Tuning a minibinder against a DUF5658 protein

The target is a DUF5658 domain-containing protein from the Patescibacteria group.

Target sequence: MQVKKIARLGLLLSLKESYLFVRNSLGLAWHPFKTLAVLSREKDRSQQLLILGWPAYVLFLATLFTWAGRRLLATTPAWGMGAKLMFSLGILGFMAVGSYISYWWMRLWRSR

Starting binder sequence: SEEQIDKLPILALIKAIKYFILSAKLLEAIEKFEEIKEKGGGGSKKEEEEAEEEIEKLFIELIEHHIETAINLFILPWQIP

Backbone model:
Amino acid sequence: MQVKKIARLGLLLSLKESYLFVRNSLGLAWHPFKTLAVLSREKDRSQQLLILGWPAYVLFLATLFTWAGRRLLATTPAWGMGAKLMFSLGILGFMAVGSYISYWWMRLWRSR
Amino acid sequence: SEEQIDKLPILALIKAIKYFILSAKLLEAIEKFEEIKEKGGGGSKKEEEEAEEEIEKLFIELIEHHIETAINLFILPWQIP
Repeated sequence: MQVKKIARLGLLLSLKESYLFVRNSLGLAWHPFKTLAVLSREKDRSQQLLILGWPAYVLFLATLFTWAGRRLLATTPAWGMGAKLMFSLGILGFMAVGSYISYWWMRLWRSR
Repeated sequence: SEEQIDKLPILALIKAIKYFILSAKLLEAIEKFEEIKEKGGGGSKKEEEEAEEEIEKLFIELIEHHIETAINLFILPWQIP
């Protein structure tokens, strides 16, 4: 059995969770209250956690892109204006996404 | 100095991890509240109120962490020459 079947089941589960994450992320962008409400009603805790992690993902990506851009474009070890602007833009994204999710989650909680 | 500049990405990653942990704690608190409410009948009202208070506390902590992180990481790179 067991290794081959376990690996196949793990792959299928990962694909299902990835599809649901993409669908729910798009739903969060277009229908935030409905998406969060459906996830809460169905008690899909894994998708709730993954969706609520978007501000953390944005912050992580902003960090990664700033370091990648700096490594590829900078000629000195110091942070130049481009790196500061890129990181600041990423932090604005973190602020926007975090506020968006906090607002709609709070509204969902208050409506109960 | 440049050592402080190099530590900013590490600080950002630590703050992202804390944000994720706070989100997980909030979901856990909501799960407990829903369990109490589903078992609800008679004298569980005090437990329900305590669970609801914990959820609101965690919402406040998450929002405070989010705001503090955004302000600190937005301002700090510009304070370094």

Every structure and effect described here comes from computer prediction rather than measurement.

Problem: Binder I55, in the second helix, rests against target W109. What's the call on I55V: keep, cut or indifferent?

Solution: Keep; predicted binding improves, and this becomes the parent, the design that further swaps build on. Valine still reaches W109, and binder I30 now meets that ring too. The shorter side chain may let the helices settle closer around it.

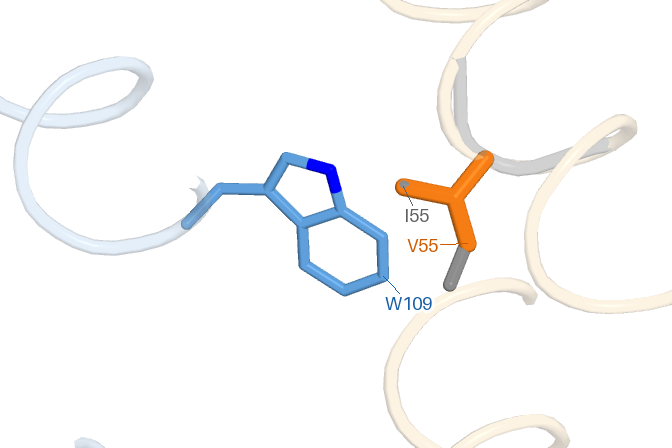
I55V beside target W109, with the old side chain gray, the new one orange and the target blue. Here and below, any dashes link polar atoms that lie close in one sampled model; a bond that most other predictions lack is treated as absent in the text.

Problem: Binder P77, late in the second helix, touches target W79 and F87, and its backbone hydrogen-bonds to K84. Would P77A be worth keeping?

Solution: Yes, modelled binding improves, making this the new parent. Alanine retains F87, and the backbone bond moves to target W79. Removing proline's rigid ring may let this turn fit more comfortably.

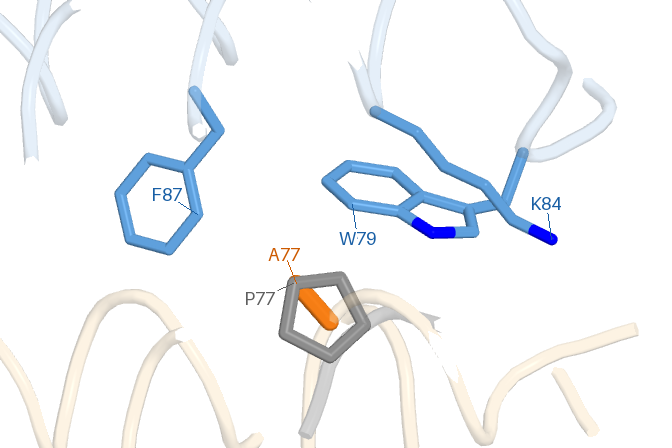
P77A with target W79, K84 and F87.

Problem: Binder F74, in the second helix, lies against target S88. Is F74L worth pursuing?

Solution: Not for binding, which is predicted to be about the same, so the parent stays. Leucine touches target S88 and I91, suggesting that an aromatic ring is unnecessary here.

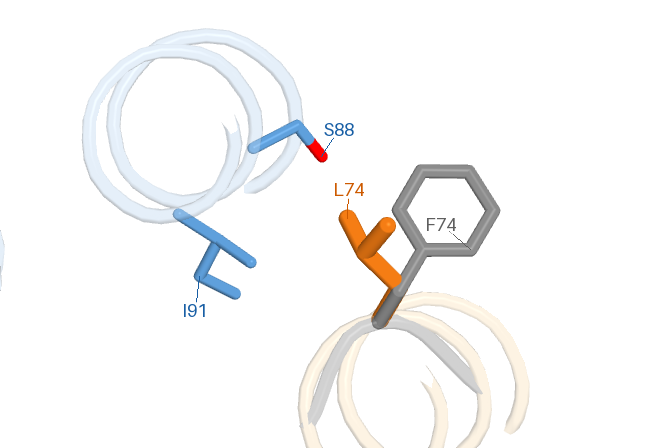
F74L with target S88 and I91.

Problem: Binder I30 in the first helix touches target W105 and W109, A70 in the second meets F94 and M95, and I80 in the tail contacts W79 and K84. After I30F/A70F/I80V, how well does the design bind?

Solution: Probably less well, so the swaps are dropped. V80 preserves its contacts, but F30 trades target W105 for L108, and F70 trades F94 for I91 and L92. Either ring could be too bulky, though the trial cannot separate them.

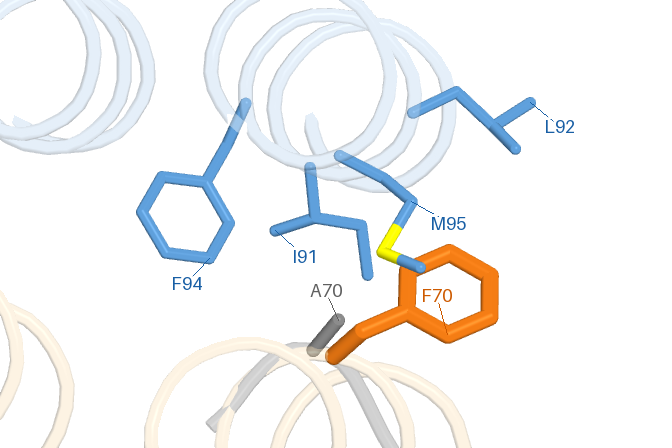
A70F with target I91, L92, F94 and M95.

Problem: Binder I30 sits against target W105 and W109. Does I30R weaken the binder's hold?

Solution: Yes, the predicted hold is reduced, and the parent stays. Arginine hydrogen-bonds to target S40 but leaves both tryptophans. A polar bond is probably poor compensation for that hydrophobic contact.

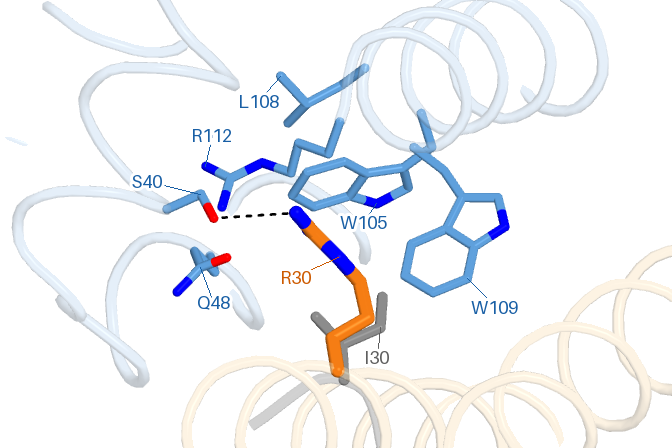
I30R with target S40, W105, W109 and their neighbors.

Problem: Binder E56, in the second helix, only grazes target W109. Keep, cut or indifferent on E56D?

Solution: Indifferent; computed binding is flat, and E56 remains. The shorter aspartate hydrogen-bonds to W109, but such a bond may do little more than replace one with water.

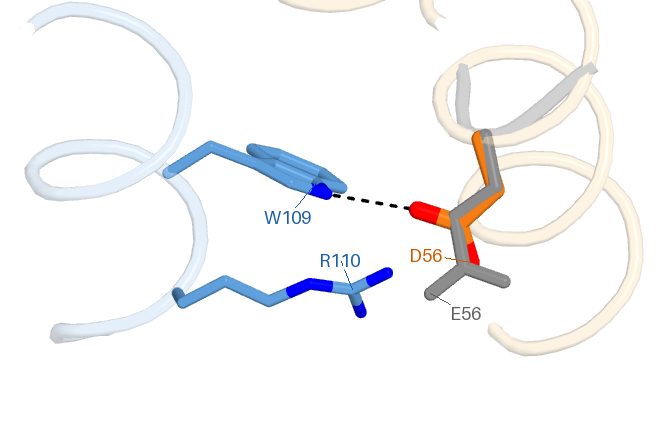
E56D with target W109 and R110.

Problem: Binder F59, in the second helix, touches target W105, M106 and W109. Would adopting F59M help?

Solution: Not especially; predicted binding hardly changes, and the parent stays. Methionine keeps only W109, so the ring's wider reach appears dispensable.

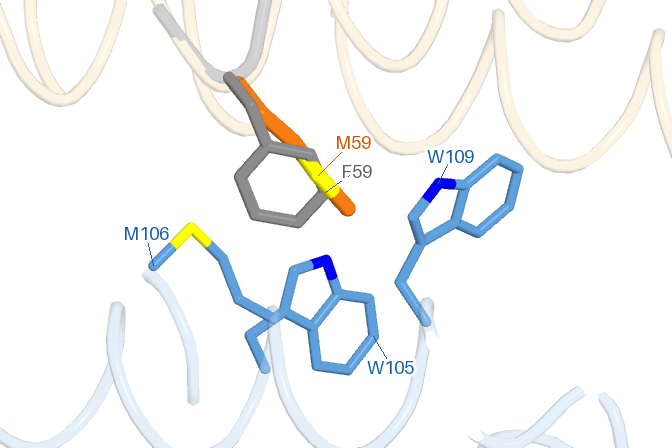
F59M with target W105, M106 and W109.

Problem: Early in the first helix, binder I5 touches target W67 and W79, and P9 touches W67. Binder F59 still meets target W105, M106 and W109. Is I5V/P9F/F59M worth pursuing?

Solution: Yes, it is predicted to bind better and becomes the parent. V5 keeps target W79, M59 keeps W109, and F9 spreads across T63, T66, W67, W79 and F87. Since F59M alone is neutral, the gain likely comes from the other swaps. Phenylalanine suits this aromatic patch, and losing proline may steady the helix, but neither swap is tested alone.

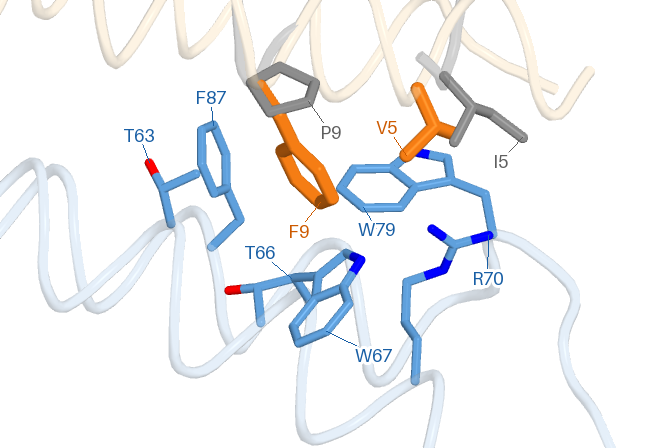
P9F and I5V with target T63, T66, W67, R70, W79 and F87.

Problem: Binder A12, in the first helix, brushes target L59, T63 and F87. How does the design bind after A12K?

Solution: Far less well, by prediction, so A12 stays. Lysine presses against those residues and hydrogen-bonds to T63, while binder F9 loses target T66, W67 and W79. A long, charged side chain seems to crowd this largely hydrophobic spot.

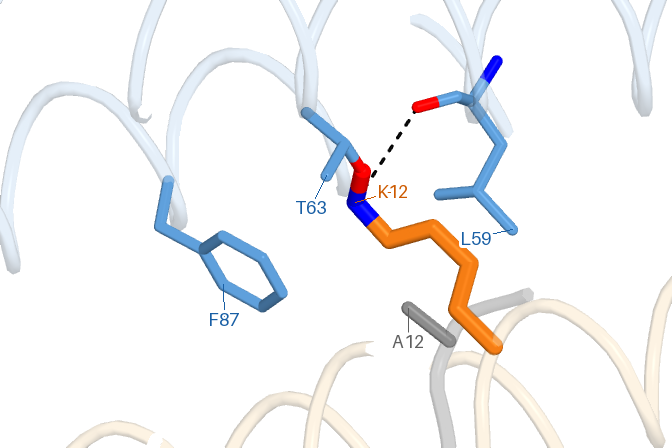
A12K with target L59, T63 and F87.

Problem: Binder A12 lies near target L59, T63 and F87. In the second helix, binder E52 forms a salt bridge with target R112, and M59 touches W109. Does A12G/E52D/M59L loosen the hold?

Solution: Yes, the modelled hold weakens, and the swaps are discarded. G12 makes little contact, D52 keeps the salt bridge and adds target W109, and binder L59 shifts to W105 and M106. The contacts offer no clear culprit, though glycine and aspartate both tend to destabilize helices.

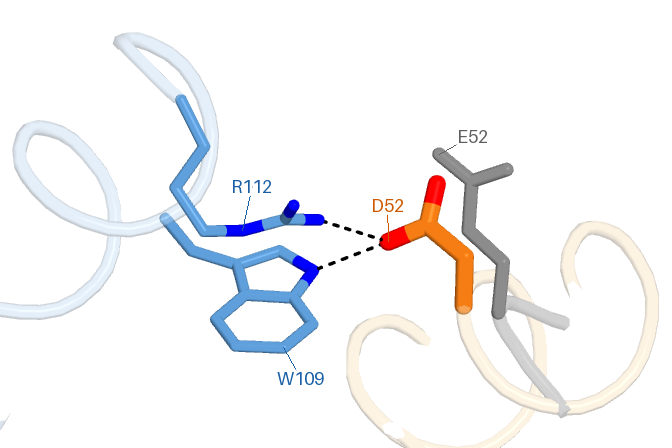
E52D with target W109 and R112.

Problem: Binder F74 still rests on target S88. What's the verdict on F74R?

Solution: Indifferent; predicted binding is level, and the parent stays. Arginine only skims target I91. With both leucine and arginine tolerated, this position probably contributes little.

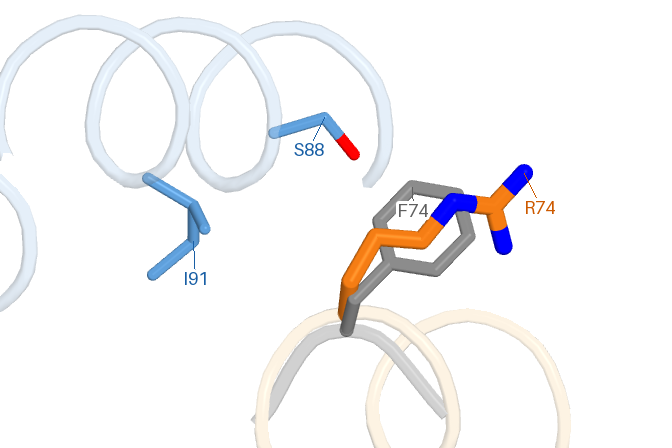
F74R with target S88 and I91.

Problem: Binder E2, at the start of the first helix, forms a salt bridge with target R70. Would E2M be worth adopting?

Solution: Not particularly; computed binding is about the same, so E2 stays. Methionine lies along R70 without pairing charges, suggesting that the bridge is expendable.

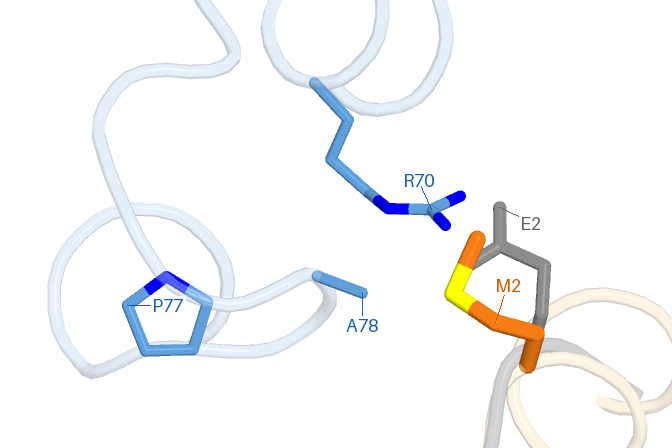
E2M with target R70, P77 and A78.

Problem: Binder F9 covers target T63, T66, W67, W79 and F87. Binder L27, midway along the first helix, touches target Q48, L49, L52 and W105, while binder A77 contacts W79 and F87. Is F9K/L27I/A77P worth pursuing?

Solution: Not for binding; the prediction is essentially unchanged, as is the parent. K9 keeps only target W67, I27 adds R45, and binder P77 stays with W79 and F87. Binder V5 and L8 now reach target W67, perhaps compensating for the missing ring. F9 is evidently replaceable in this combination.

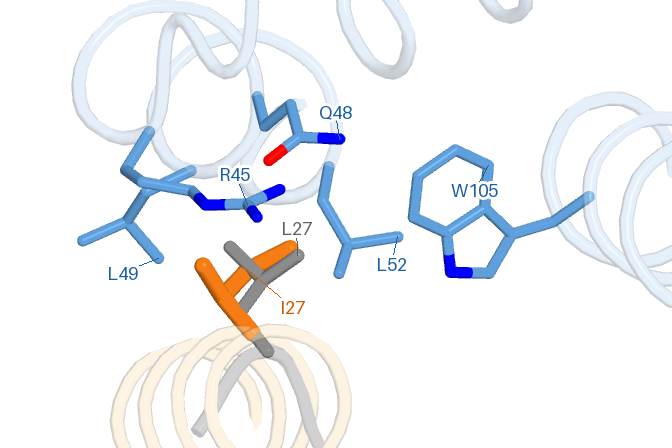
L27I with target R45, Q48, L49, L52 and W105.

Problem: Along the second helix, binder A70 meets target F94 and M95, L73 meets L59 and I91, and A77 meets W79 and F87. How does the design fare after A70F/L73Y/A77M?

Solution: Predicted binding is much worse, and the swaps are dropped. F70 again leaves target F94, Y73 adds F87, and M77 touches K84 and F87 but loses the backbone bond to W79. Binder F9 also loses much of its patch. The combined bulk probably overfills this face, though no single swap can be blamed.

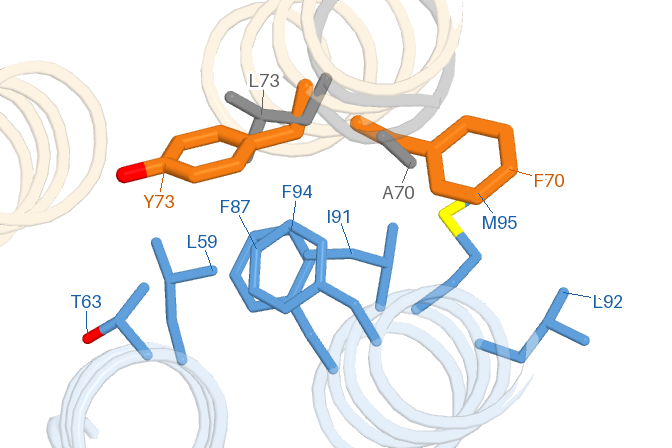
L73Y and A70F with target L59, F87, I91, F94 and their neighbors.

Problem: Binder F9 spans the patch around target W67, W79 and F87, V55 touches W109, and A77 contacts W79 and F87. Does F9P/V55I/A77P reduce the hold?

Solution: Yes, the predicted hold falls sharply, so the parent stays. All three positions return to their starting residues. P9 reaches only target T63 and W67, I55 keeps W109, and binder P77 loses the backbone bond to W79. Since A77P is tolerated alongside K9, proline at 9 or the return of I55 may matter more.

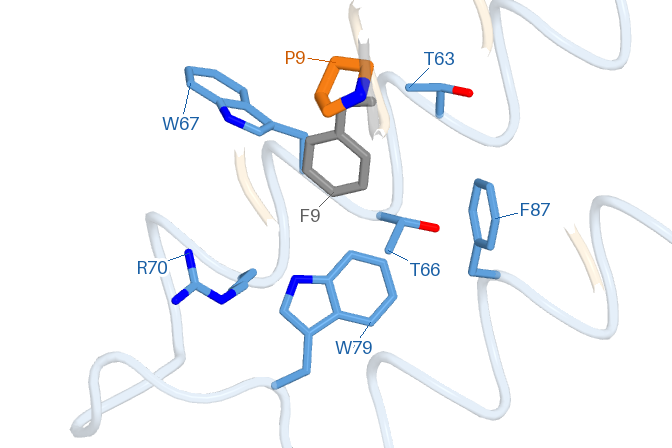
F9P with target T63, T66, W67, R70, W79 and F87.

Problem: Binder P81, the last residue of the tail, lightly touches target W79 and K84. Keep, cut or indifferent on P81F?

Solution: Cut; modelled binding worsens. Phenylalanine reaches target A83, K84 and F87, but binder A77 loses its bond to W79, and binder W78 leaves M81. The ring seems to gain its place by disturbing its neighbors.

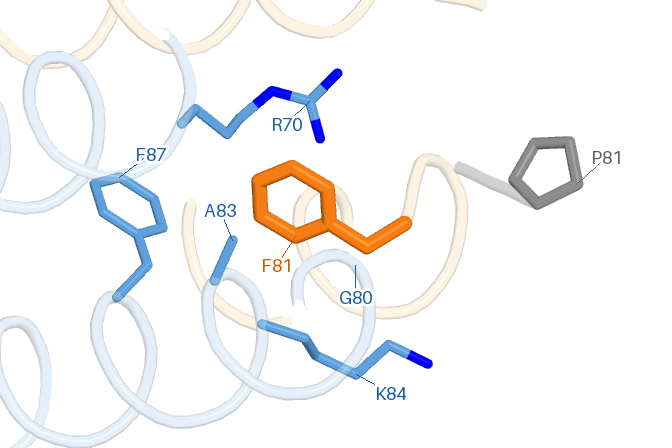
P81F with target A83, K84, F87 and their neighbors, the old binder overlaid on the new pose.

Problem: Binder A77 touches target F87 and hydrogen-bonds to W79 through its backbone. Would A77V be worth keeping?

Solution: Not especially; expected binding hardly moves, and alanine stays. Valine retains both interactions and also leans on target W79 and K84. There appears to be room for a little more bulk, without any reward.

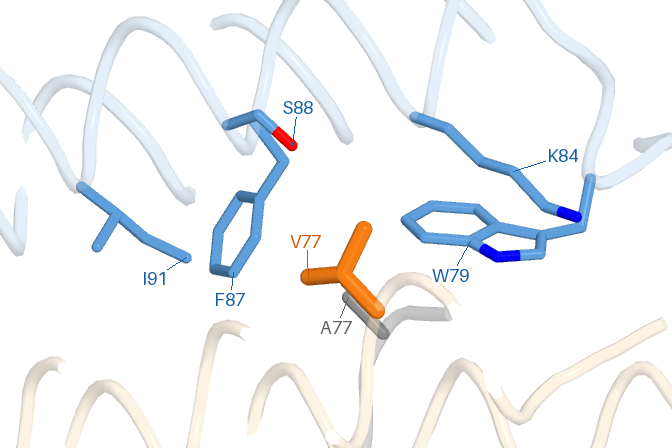
A77V with target W79, K84, F87, S88 and I91.

Problem: Binder A16, in the first helix, nestles against target A56 and L59. Is A16F worth pursuing?

Solution: No, it is predicted to bind worse and is dropped. The ring trades target L59 for F60, and binder L13 and A24 lose contacts along the same helix. Alanine probably allows a close approach that phenylalanine obstructs.

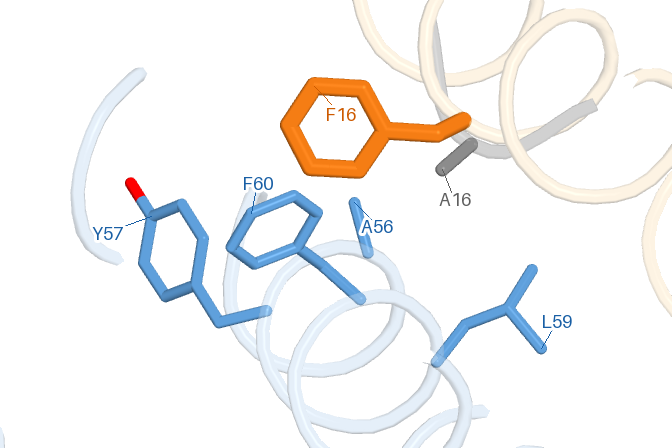
A16F with target A56, Y57, L59 and F60.

Problem: Binder L8, in the first helix, touches target W79 and F87. How well does the design bind after L8M?

Solution: Probably about as well as before, so the parent stays. Methionine meets the same rings, and either hydrophobic side chain seems adequate.

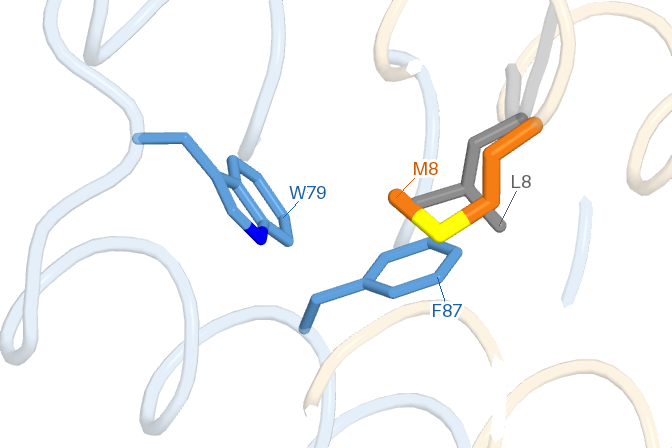
L8M with target W79 and F87.

The best design carries I5V/P9F/I55V/F59M/P77A. It is predicted to bind far better than the starting binder, with a confidently modelled interface.

Final binder sequence: SEEQVDKLFILALIKAIKYFILSAKLLEAIEKFEEIKEKGGGGSKKEEEEAEEEVEKLMIELIEHHIETAINLFILAWQIP

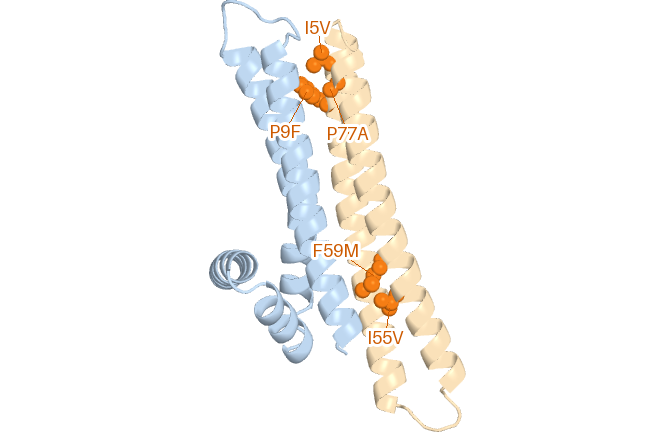
The final complex, with the target pale blue, the binder pale orange and the changed side chains as orange spheres.

For this target, the predictions favor a long hydrophobic face with carefully sized side chains. At one end, binder V5, L8, F9 and A77 gather around target W79 and F87. Position 9 takes phenylalanine well, tolerates lysine in one combination, and is probably better without proline. Alanine or valine suits 77. At the other end, isoleucine at binder 30 covers target W105, while valine at 55 and methionine or phenylalanine at 59 meet W109.

Between them, the models favor alanine at binder 12 and 16, and less certainly at 70, which is only changed in combination. Binder Y19, F20, H66 and W78 also line the interface, but go untested. Positions 2, 56 and 74 accept the substitutions tried without predicted gain.

The predictions argue against lysine at binder 12, arginine at 30, phenylalanine at 16 or 81, and enlarging 70, 73 and 77 together. New contacts tend to disappoint when they displace the hydrophobic fit already in place.